Client: My target is a DUF3703 domain-containing protein from Gammaproteobacteria: MNKKQQQGYDLYYRSAKKNLKKGNYQQAMTDLGYCHILSKNSYLQHLKIHWRMLLVGFKNGNLKEVRVQMFRCFMAFATAPMLAGTQPNGNPGDSNHGFFDKLTIPEILQEYF

The starting antibody Fv, numbered sequentially along each chain, is: VH: EVKLVESGGGLVAPGGSLKLSCAASGFTFSSYFMSWVRQTPEKRLEWVAYINQDGSEKYYPDTVKGRFTISRDNAKNTLYLQMSSLKSEDTAIYYCIRRRLPSVYWGQGTTLTVSS VL: DVLMTQTPLSLPVSLGDQASISCRSSQTLQDTAGLNRLEWYLQKPGQSPKLLIYRASTRASGVPDRFSGSGSGTDFTLKISRVEAEDLGVYYCFQHYTGPATFGGGTKLEIK

Predicted starting complex, target first:
């Protein structure tokens, strides 16, 4: 991640942890979705985001999210060498979006690219 | 340098239609959200439309929803605003905007007058 | 829709005076990460508006440090410590955080 992407990642990662502690699971997932978009080309941080989404799904009782994120943690681990040089993609990585969905970068994140 | 040039404004009767254009240069047009903002004769600013990078998402306030359509042609680096069912309250200067904080660029504007 | 209320509508000043402009939103502009998504624009006579302040308190590039923004949530203030002739015009607050983007009604800064 470049300096701008890291600033956005740190901001929303901190926000996600705060919202999770408060039980604001939807907002925590939104924040983690932003982290996912910002960390697309940094596979350790990318894997960490899928792990955090798994935890939020578990705490929220969202069995679909838990199942999806278990698979995506495995895929992020197994495909780590193939993530190098990937282009930015607006897919938040949550269970409401397909694994291969390509989306535009959300407006709120534009300043970090 | 970033350059936004609006065109297509004019005088239109109530109920009429008009299409505005904004020619963009000096940046990768397809990478940016684009917007239209209008300024009434009373100097009020009103955001009237914005569109994402590939045109798949478009947003309008209730005041123009159903009457205005924003579109873009990324091959021609051009933003459009199709206006129909025009009302006297649509009389304004229309600006083409590229907003990605910390940078915001406004065109010079093109004037629409709706009068009988 | 978020209603943005600016006060005063007109602000006559002498050059060198301090000026203060208020903007109040009908809903919080503080996002889940704690950022206040409020912008200030200045439109000088005969020009398009230009960004002065974003995120409530951060000056845009090239904006003199006599301009300062403050506030959070729903109440925001723009201050000009020493008004100069080039600062005259109409000031707008703006939000693009929630619902359709909306502007305040404007505050005209003019000479007494």
């Amino acid at each position: 991640m470049n300096k701008k992407q890291q600033q956005g990642y740190d901001l929303y990662y901190r926000s996600a942890k705060k919202n999770l502690k408060k039980g604001n699971y939807q907002q925590a997932m939104t924040d983690l979705g932003y982290c996912h978009i910002l960390s697309k080309n940094s596979y350790l941080q990318h894997l960490k985001i899928h792990w955090r989404m798994l935890l939020v799904g578990f705490k929220n009782g969202n069995l679909k999210e838990v199942r999806v994120q278990m698979f995506r943690c495995f895929m992020a681990f197994a495909t780590a060498p193939m993530l190098a040089g990937t282009q930015p993609n607006g897919n938040p990585g949550d269970s409401n979006h397909g694994f291969f969905d390509k989306l535009t970068i959300p407006e709120i994140l534009q300043e970090y690219f | 340098e970033v350059k936004l040039v609006e065109s297509g404004g004019g005088l239109v009767a109530p109920g009429g239609s008009l299409k505005l254009s904004c020619a963009a240069s000096g940046f990768t047009f397809s990478s940016y959200f684009m917007s239209w903002v209008r300024q009434t004769p009373e100097k009020r600013l009103e955001w009237v439309a914005y569109i994402n990078q590939d045109g798949s998402e478009k947003y309008y306030p209730d005041t123009v929803k159903g009457r205005f359509t924003i579109s873009r042609d990324n091959a021609k680096n051009t933003l459009y605003l199709q206006m129909s069912s025009l009302k006297s309250e649509d009389t304004a200067i229309y600006y083409c905007i590229r907003r990605r904080l910390p940078s915001v660029y406004w065109g010079q504007g093109t004037t629409l007058t709706v009068s009988s | 829709d978020v209603l943005m209320t600016q006060t005063p509508l007109s602000l006559p000043v002498s050059l060198g005076d301090q000026a203060s402009i208020s903007c109040r939103s009908s809903q919080t502009l503080q996002d889940t990460a704690g950022l206040n998504r409020l912008e200030w624009y200045l439109q000088k006579p005969g020009q398009s508006p230009k960004l002065l302040i974003y995120r409530a308190s951060t000056r845009a590039s090239g904006v003199p440090d006599r301009f300062s923004g403050s506030g959070s949530g729903t109440d925001f203030t723009l201050k000009i410590s020493r008004v100069e002739a080039e600062d005259l015009g109409v000031y707008y607050c703006f939000q693009h955080y929630t619902g359709p983007a909306t502007f305040g009604g404007g505050t005209k800064l003019e000479i007494k």

How does it sit?

Consultant: Every structure and outcome here is computed, with no experiment behind it. Light CDR-L1 lies against the target's helical Leu11, Tyr12 and Ser15, and reaches its Gln27 and Asp31. Heavy Arg99 forms a salt bridge with target Glu107, as light Arg37 and Arg55 do with target Glu111. Heavy Phe33 and Arg100 meet target Gln110.

Client: How does heavy p.Arg100Ile with light p.Arg55Asp compare with the parent sequence?

Consultant: It probably underperforms by far, with no reliable pose predicted. Heavy Arg100 hydrogen-bonds to target Gln110, and light Arg55 to target Tyr112. Aspartate may also repel Arg55's salt-bridge partner, Glu111, though neither mutation is isolated.

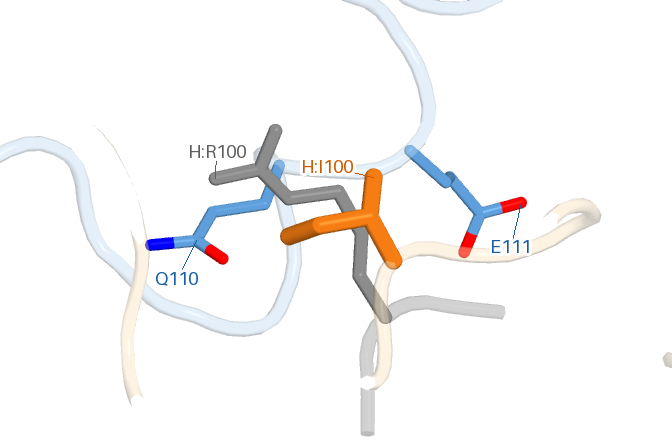
Heavy p.Arg100Ile by target Gln110 and Glu111, with the old side chain gray, the new orange and target residues blue. Throughout, dashed lines are the polar contacts of just the one model drawn; the discussion ignores those that don't recur across predictions.

Client: Does heavy p.Phe33His enhance binding?

Consultant: No, predicted binding is about the same. Histidine keeps phenylalanine's packing on target Gln110 but not Glu107, while nearby contacts rearrange. Another flat ring seems an adequate substitute, but the parent sequence stays.

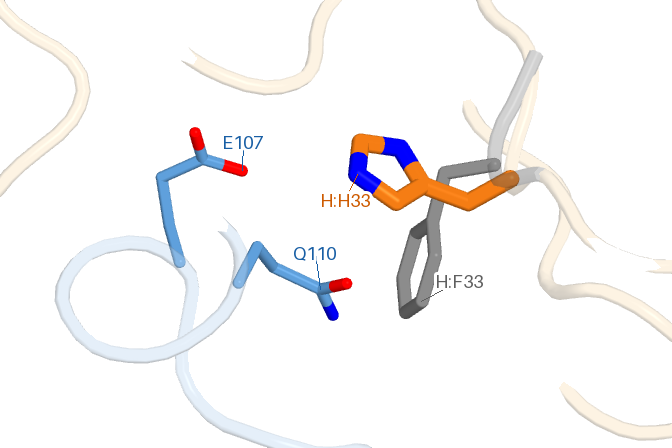
Heavy p.Phe33His by target Glu107 and Gln110, the old binder overlaid on the new pose.

Client: Does binding survive heavy p.Phe33Val and p.Leu101Arg with light p.Thr32Gly?

Consultant: No, it is predicted to weaken sharply, leaving no dependable pose. Heavy Leu101 only grazes target Glu111, but valine removes Phe33's ring, and glycine removes the light Thr32 hydroxyl that bonds to target Asp31. Either loss could contribute.

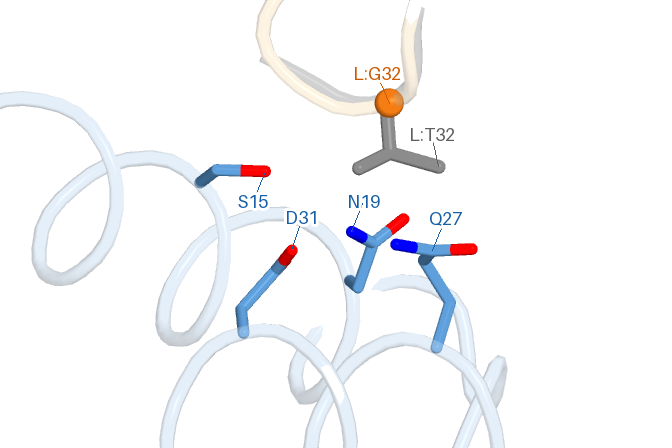
Light p.Thr32Gly by target Ser15, Asn19, Gln27 and Asp31.

Client: True or false: with heavy p.Phe33Gly alone, it binds less well than the parent sequence.

Consultant: True, it is predicted to bind less well, and its placement becomes uncertain. Glycine has no side chain to rest on target Glu107 and Gln110, suggesting that the ring's bulk matters.

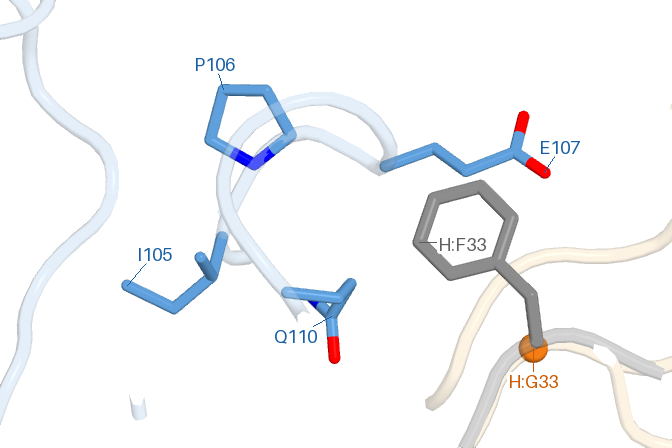
Heavy p.Phe33Gly by target Ile105, Pro106, Glu107 and Gln110, overlaid on the earlier pose.

Client: Is the binder improved by heavy p.Phe33Asp and p.Asn52Thr with light p.Arg37Lys?

Consultant: It appears not; predicted binding worsens greatly, without a credible pose. Heavy Asn52 merely brushes target Thr104. Aspartate brings like charge near target Glu107, and lysine may not span target Tyr12 and Glu111 as arginine's branched tip does.

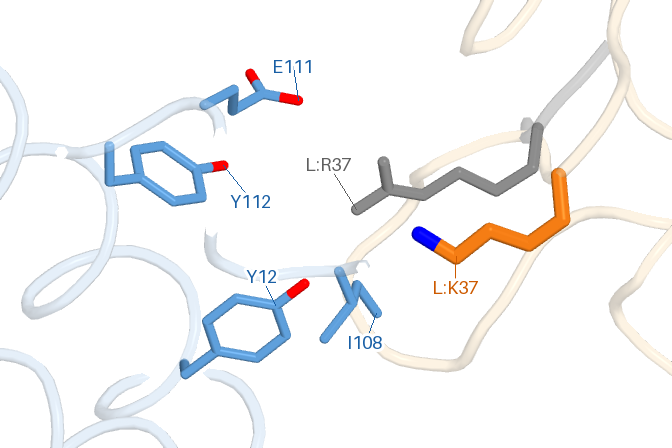
Light p.Arg37Lys by target Tyr12, Ile108, Glu111 and Tyr112.

Client: How does heavy p.Arg100Ala compare?

Consultant: It probably matches the parent sequence, which stays. Arginine's hydrogen bond and packing with target Gln110 disappear, as does heavy Phe33's contact there. Arg100 therefore looks dispensable.

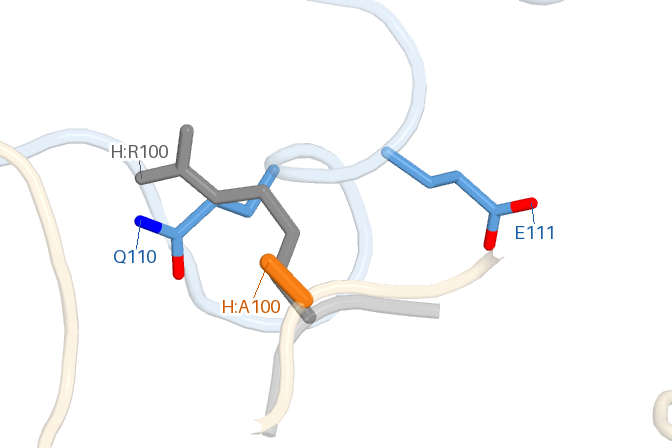
Heavy p.Arg100Ala by target Gln110 and Glu111.

Client: Does light p.Ala33Gln enhance binding?

Consultant: No, it greatly reduces predicted binding, and no trustworthy pose emerges. Alanine's methyl nestles against target Leu11 and Tyr12, where a longer, polar glutamine probably cannot fit.

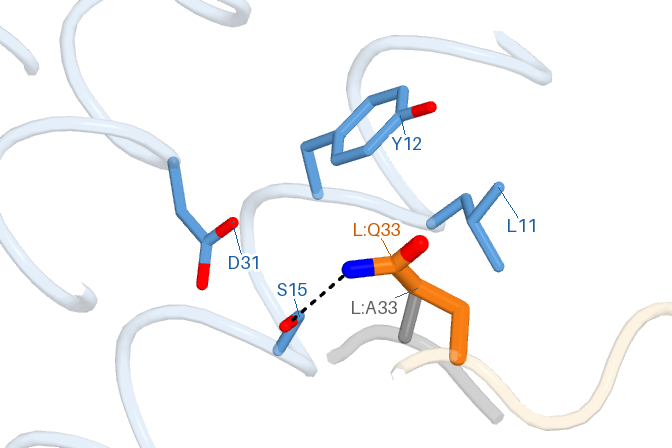
Light p.Ala33Gln by target Leu11, Tyr12, Ser15 and Asp31.

Client: Does binding survive heavy p.Arg100Leu with light p.Arg37Thr and p.His96Tyr?

Consultant: No, modelled binding weakens severely and the pose is unresolved. Since heavy Arg100 seems dispensable, I suspect the light mutations. Threonine cannot keep Arg37's salt bridge to target Glu111, and tyrosine may crowd target Glu107, which His96 hydrogen-bonds.

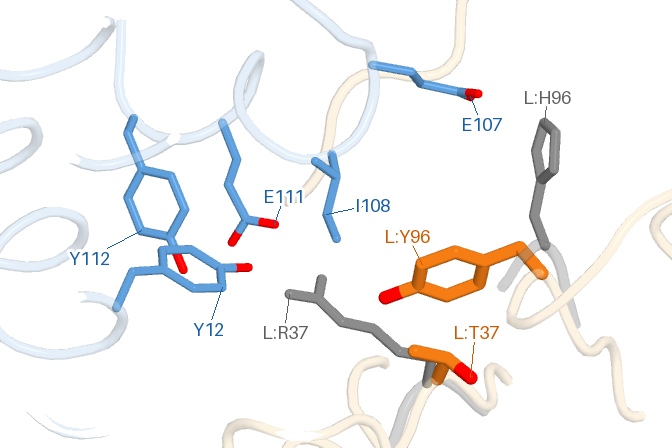
Light p.His96Tyr and p.Arg37Thr by target Tyr12, Glu107, Ile108, Glu111 and Tyr112, overlaid on the earlier pose.

Client: True or false: heavy p.Tyr50Asp with light p.Thr32Ser binds less well.

Consultant: False; it is predicted to bind about as well, so the parent sequence stands. Heavy position 50 loses only a glancing contact with target Glu107. Serine retains a hydroxyl, preserves threonine's bonds to target Ser15 and Asp31, and adds another to Gln27.

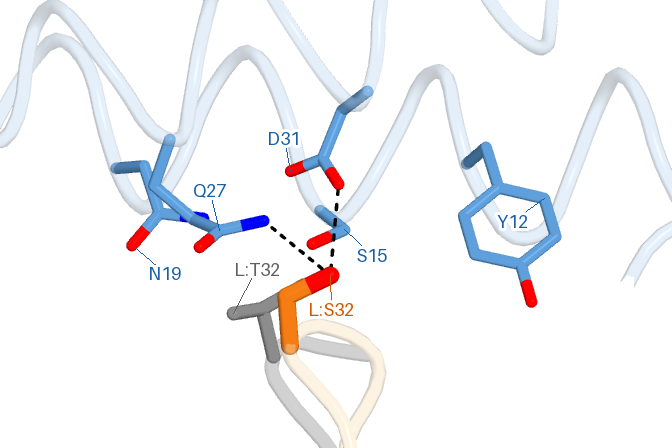
Light p.Thr32Ser by target Tyr12, Ser15, Asn19, Gln27 and Asp31.

Client: Is it improved by heavy p.Leu101Tyr with light p.Gly99Tyr?

Consultant: It appears so in the predictions, and this variant becomes the parent sequence. Where glycine made no lasting contact, light Tyr99 covers target Thr104, Pro106 and Glu107, and hydrogen-bonds to Gln110 and the Ile105 backbone. Heavy Tyr101 packs against target Glu111, which leucine only grazed. The pose shifts, and heavy Arg100 leaves target Gln110. Both rings plausibly fill unused space, but I cannot divide the credit.

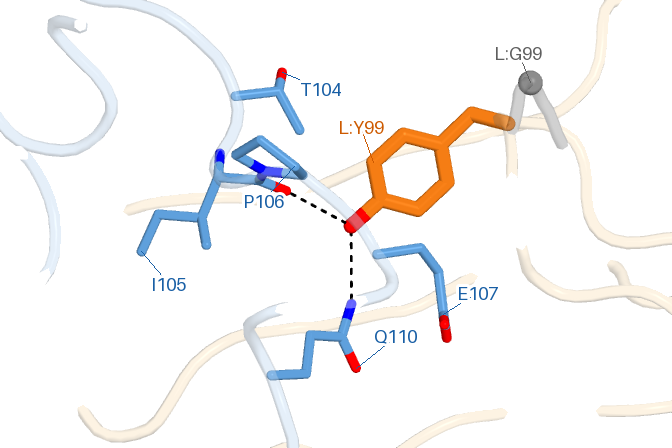
Light p.Gly99Tyr by target Thr104, Ile105, Pro106, Glu107 and Gln110, the old binder overlaid on the new pose.

Client: How does heavy p.Ser56Asn with light p.Thr98Asn compare?

Consultant: It probably underperforms the new parent sequence. Serine's faint contact with target Asn89 and Lys102 goes, while light position 98 holds nothing either way. Elsewhere, light Asp31 releases target Tyr12 and heavy Glu57 leaves target Thr104, though heavy Arg100 regains target Gln110. The mutated residues' own contacts explain little.

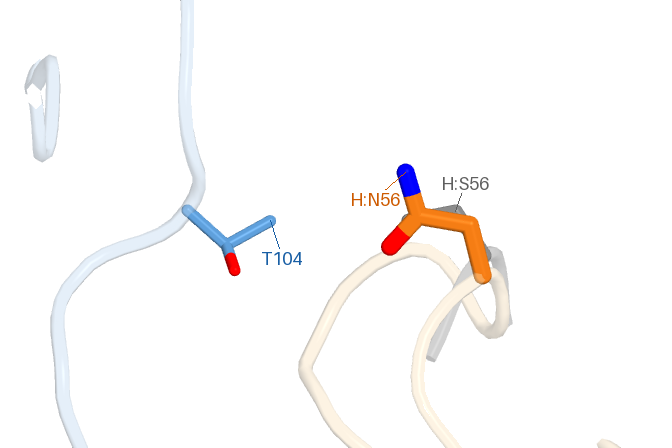
Heavy p.Ser56Asn by target Thr104, the old binder overlaid on the new pose.

Client: Do heavy p.Phe33Tyr and p.Ser56Asn with light p.Arg37Phe enhance binding?

Consultant: No, they reduce predicted binding drastically, with no convincing pose. In the parent sequence, heavy Phe33 rests on target Gln110 and Phe113, and light Arg37 links target Tyr12, Ile108 and Glu111. Phenylalanine supplies neither arginine's charge nor its hydrogen bonds, a plausible but unisolated cause.

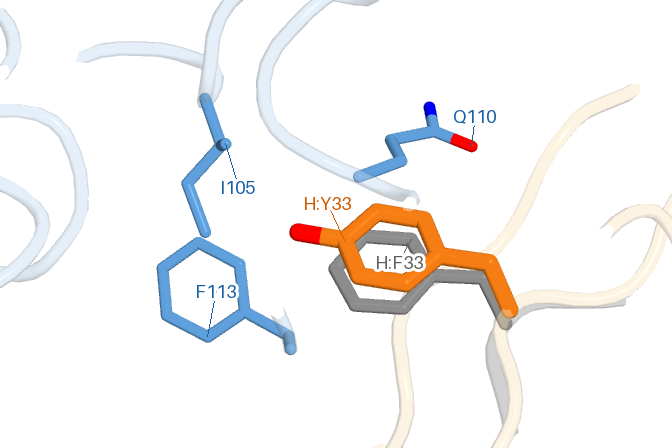
Heavy p.Phe33Tyr by target Ile105, Gln110 and Phe113, overlaid on the earlier pose.

Client: Does binding survive light p.Leu35Ser, p.Arg55Tyr and p.His96Arg intact?

Consultant: No, it is expected to weaken. Serine loses leucine's slight touch on target Leu11. Tyr55 hydrogen-bonds to target Glu111 but gives up the salt bridge and the bond to target Tyr112. Arg96 gains a salt bridge to target Glu107, where histidine packed, apparently without offsetting the losses.

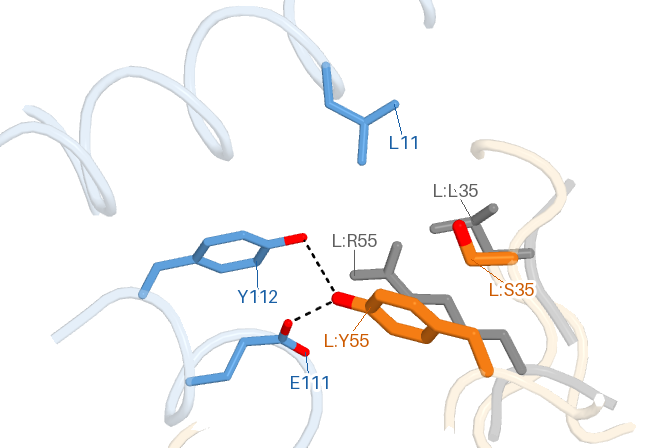
Light p.Arg55Tyr and p.Leu35Ser by target Leu11, Glu111 and Tyr112.

Client: True or false: heavy p.Phe33Tyr with light p.Leu35Val binds less well.

Consultant: True, predicted binding falls. Valine packs on target Leu11, which leucine only skimmed, and tyrosine trades target Phe113 for Glu107. Light Asp31 and Thr32 lose contacts with target Tyr12 and Thr30, respectively, so a small repositioning may be the cost.

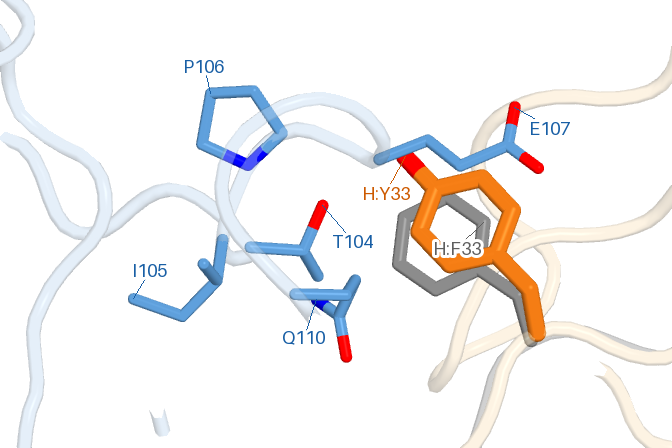
Heavy p.Phe33Tyr by target Thr104, Ile105, Pro106, Glu107 and Gln110, the old binder overlaid on the new pose.

Client: Is it improved by heavy p.Glu57Met and p.Arg100Asp with light p.Tyr97Met?

Consultant: It appears so computationally, and all three enter the parent sequence. Flexible Met57 exchanges glutamate's hold on target Thr104 and Ile105 for packing on Asn89, Lys102 and Leu103, while heavy Tyr59 takes up target Thr104. Asp100 turns a like-charge approach to target Lys4 into a salt bridge. Light position 97 still just brushes target Ile108. Better loop packing or charge matching could be responsible.

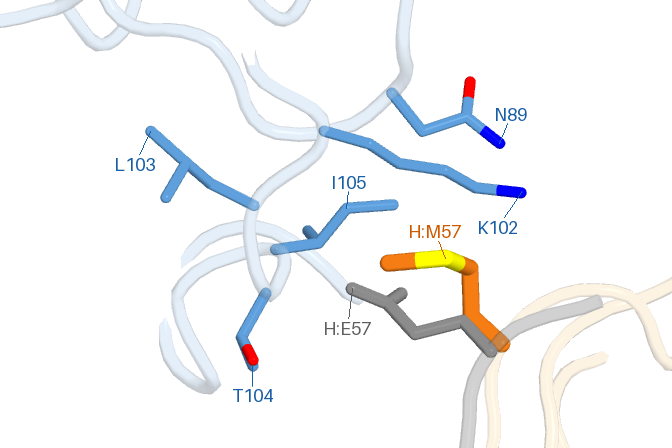
Heavy p.Glu57Met by target Asn89, Lys102, Leu103, Thr104 and Ile105.

Client: How does light p.Ala101Leu compare?

Consultant: It probably outperforms the parent sequence and is kept. Leucine reaches target Glu107, which alanine did not, and heavy Tyr59 gains packing on target Ile105. Heavy Tyr50 loses target Gln110, and heavy Asp100's salt bridge to target Lys4 lapses, so that bridge seems inessential.

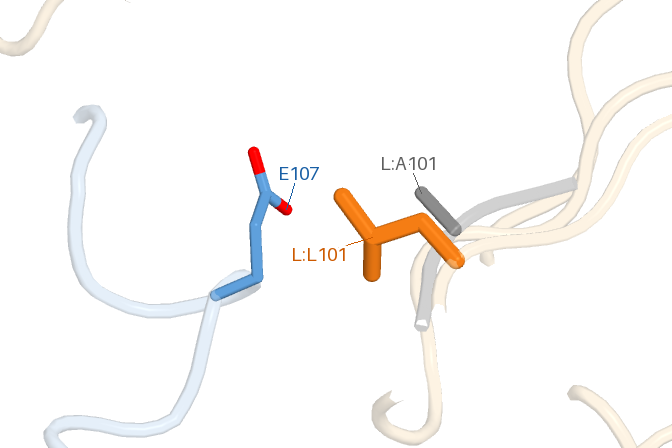
Light p.Ala101Leu by target Glu107.

Client: Which design is best overall?

Consultant: That last variant, predicted to bind far better than the start, with moderate confidence in its interface. It carries heavy p.Glu57Met, p.Arg100Asp and p.Leu101Tyr, and light p.Tyr97Met, p.Gly99Tyr and p.Ala101Leu: VH: EVKLVESGGGLVAPGGSLKLSCAASGFTFSSYFMSWVRQTPEKRLEWVAYINQDGSMKYYPDTVKGRFTISRDNAKNTLYLQMSSLKSEDTAIYYCIRRDYPSVYWGQGTTLTVSS VL: DVLMTQTPLSLPVSLGDQASISCRSSQTLQDTAGLNRLEWYLQKPGQSPKLLIYRASTRASGVPDRFSGSGSGTDFTLKISRVEAEDLGVYYCFQHMTYPLTFGGGTKLEIK

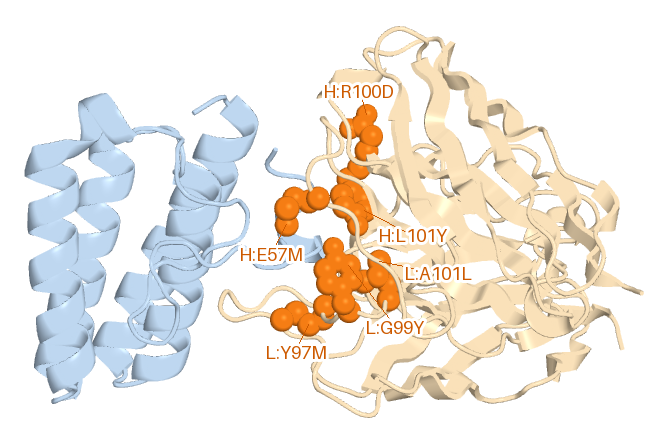
The final complex, target pale blue and binder pale orange, with side chains changed from the start as orange spheres.

Client: What does this target want from a binder?

Consultant: The predictions favor positive charge at its glutamates: heavy Arg99 for Glu107, and light Arg37 and Arg55 for Glu111. Against the target's helices, they favor small alanine at light 33, a hydroxyl at light 32, and phenylalanine or histidine at heavy 33. They also favor filling space around the target's Lys102 to Glu111 stretch with light Tyr99 and Leu101 and heavy Met57 and Tyr101, though only leucine's benefit is isolated. Heavy 100 is comparatively tolerant.

They argue against glutamine at light 33 and stripping the ring from heavy 33. Replacing light Arg37, Arg55 or His96 also looks risky, although those mutations always come with others.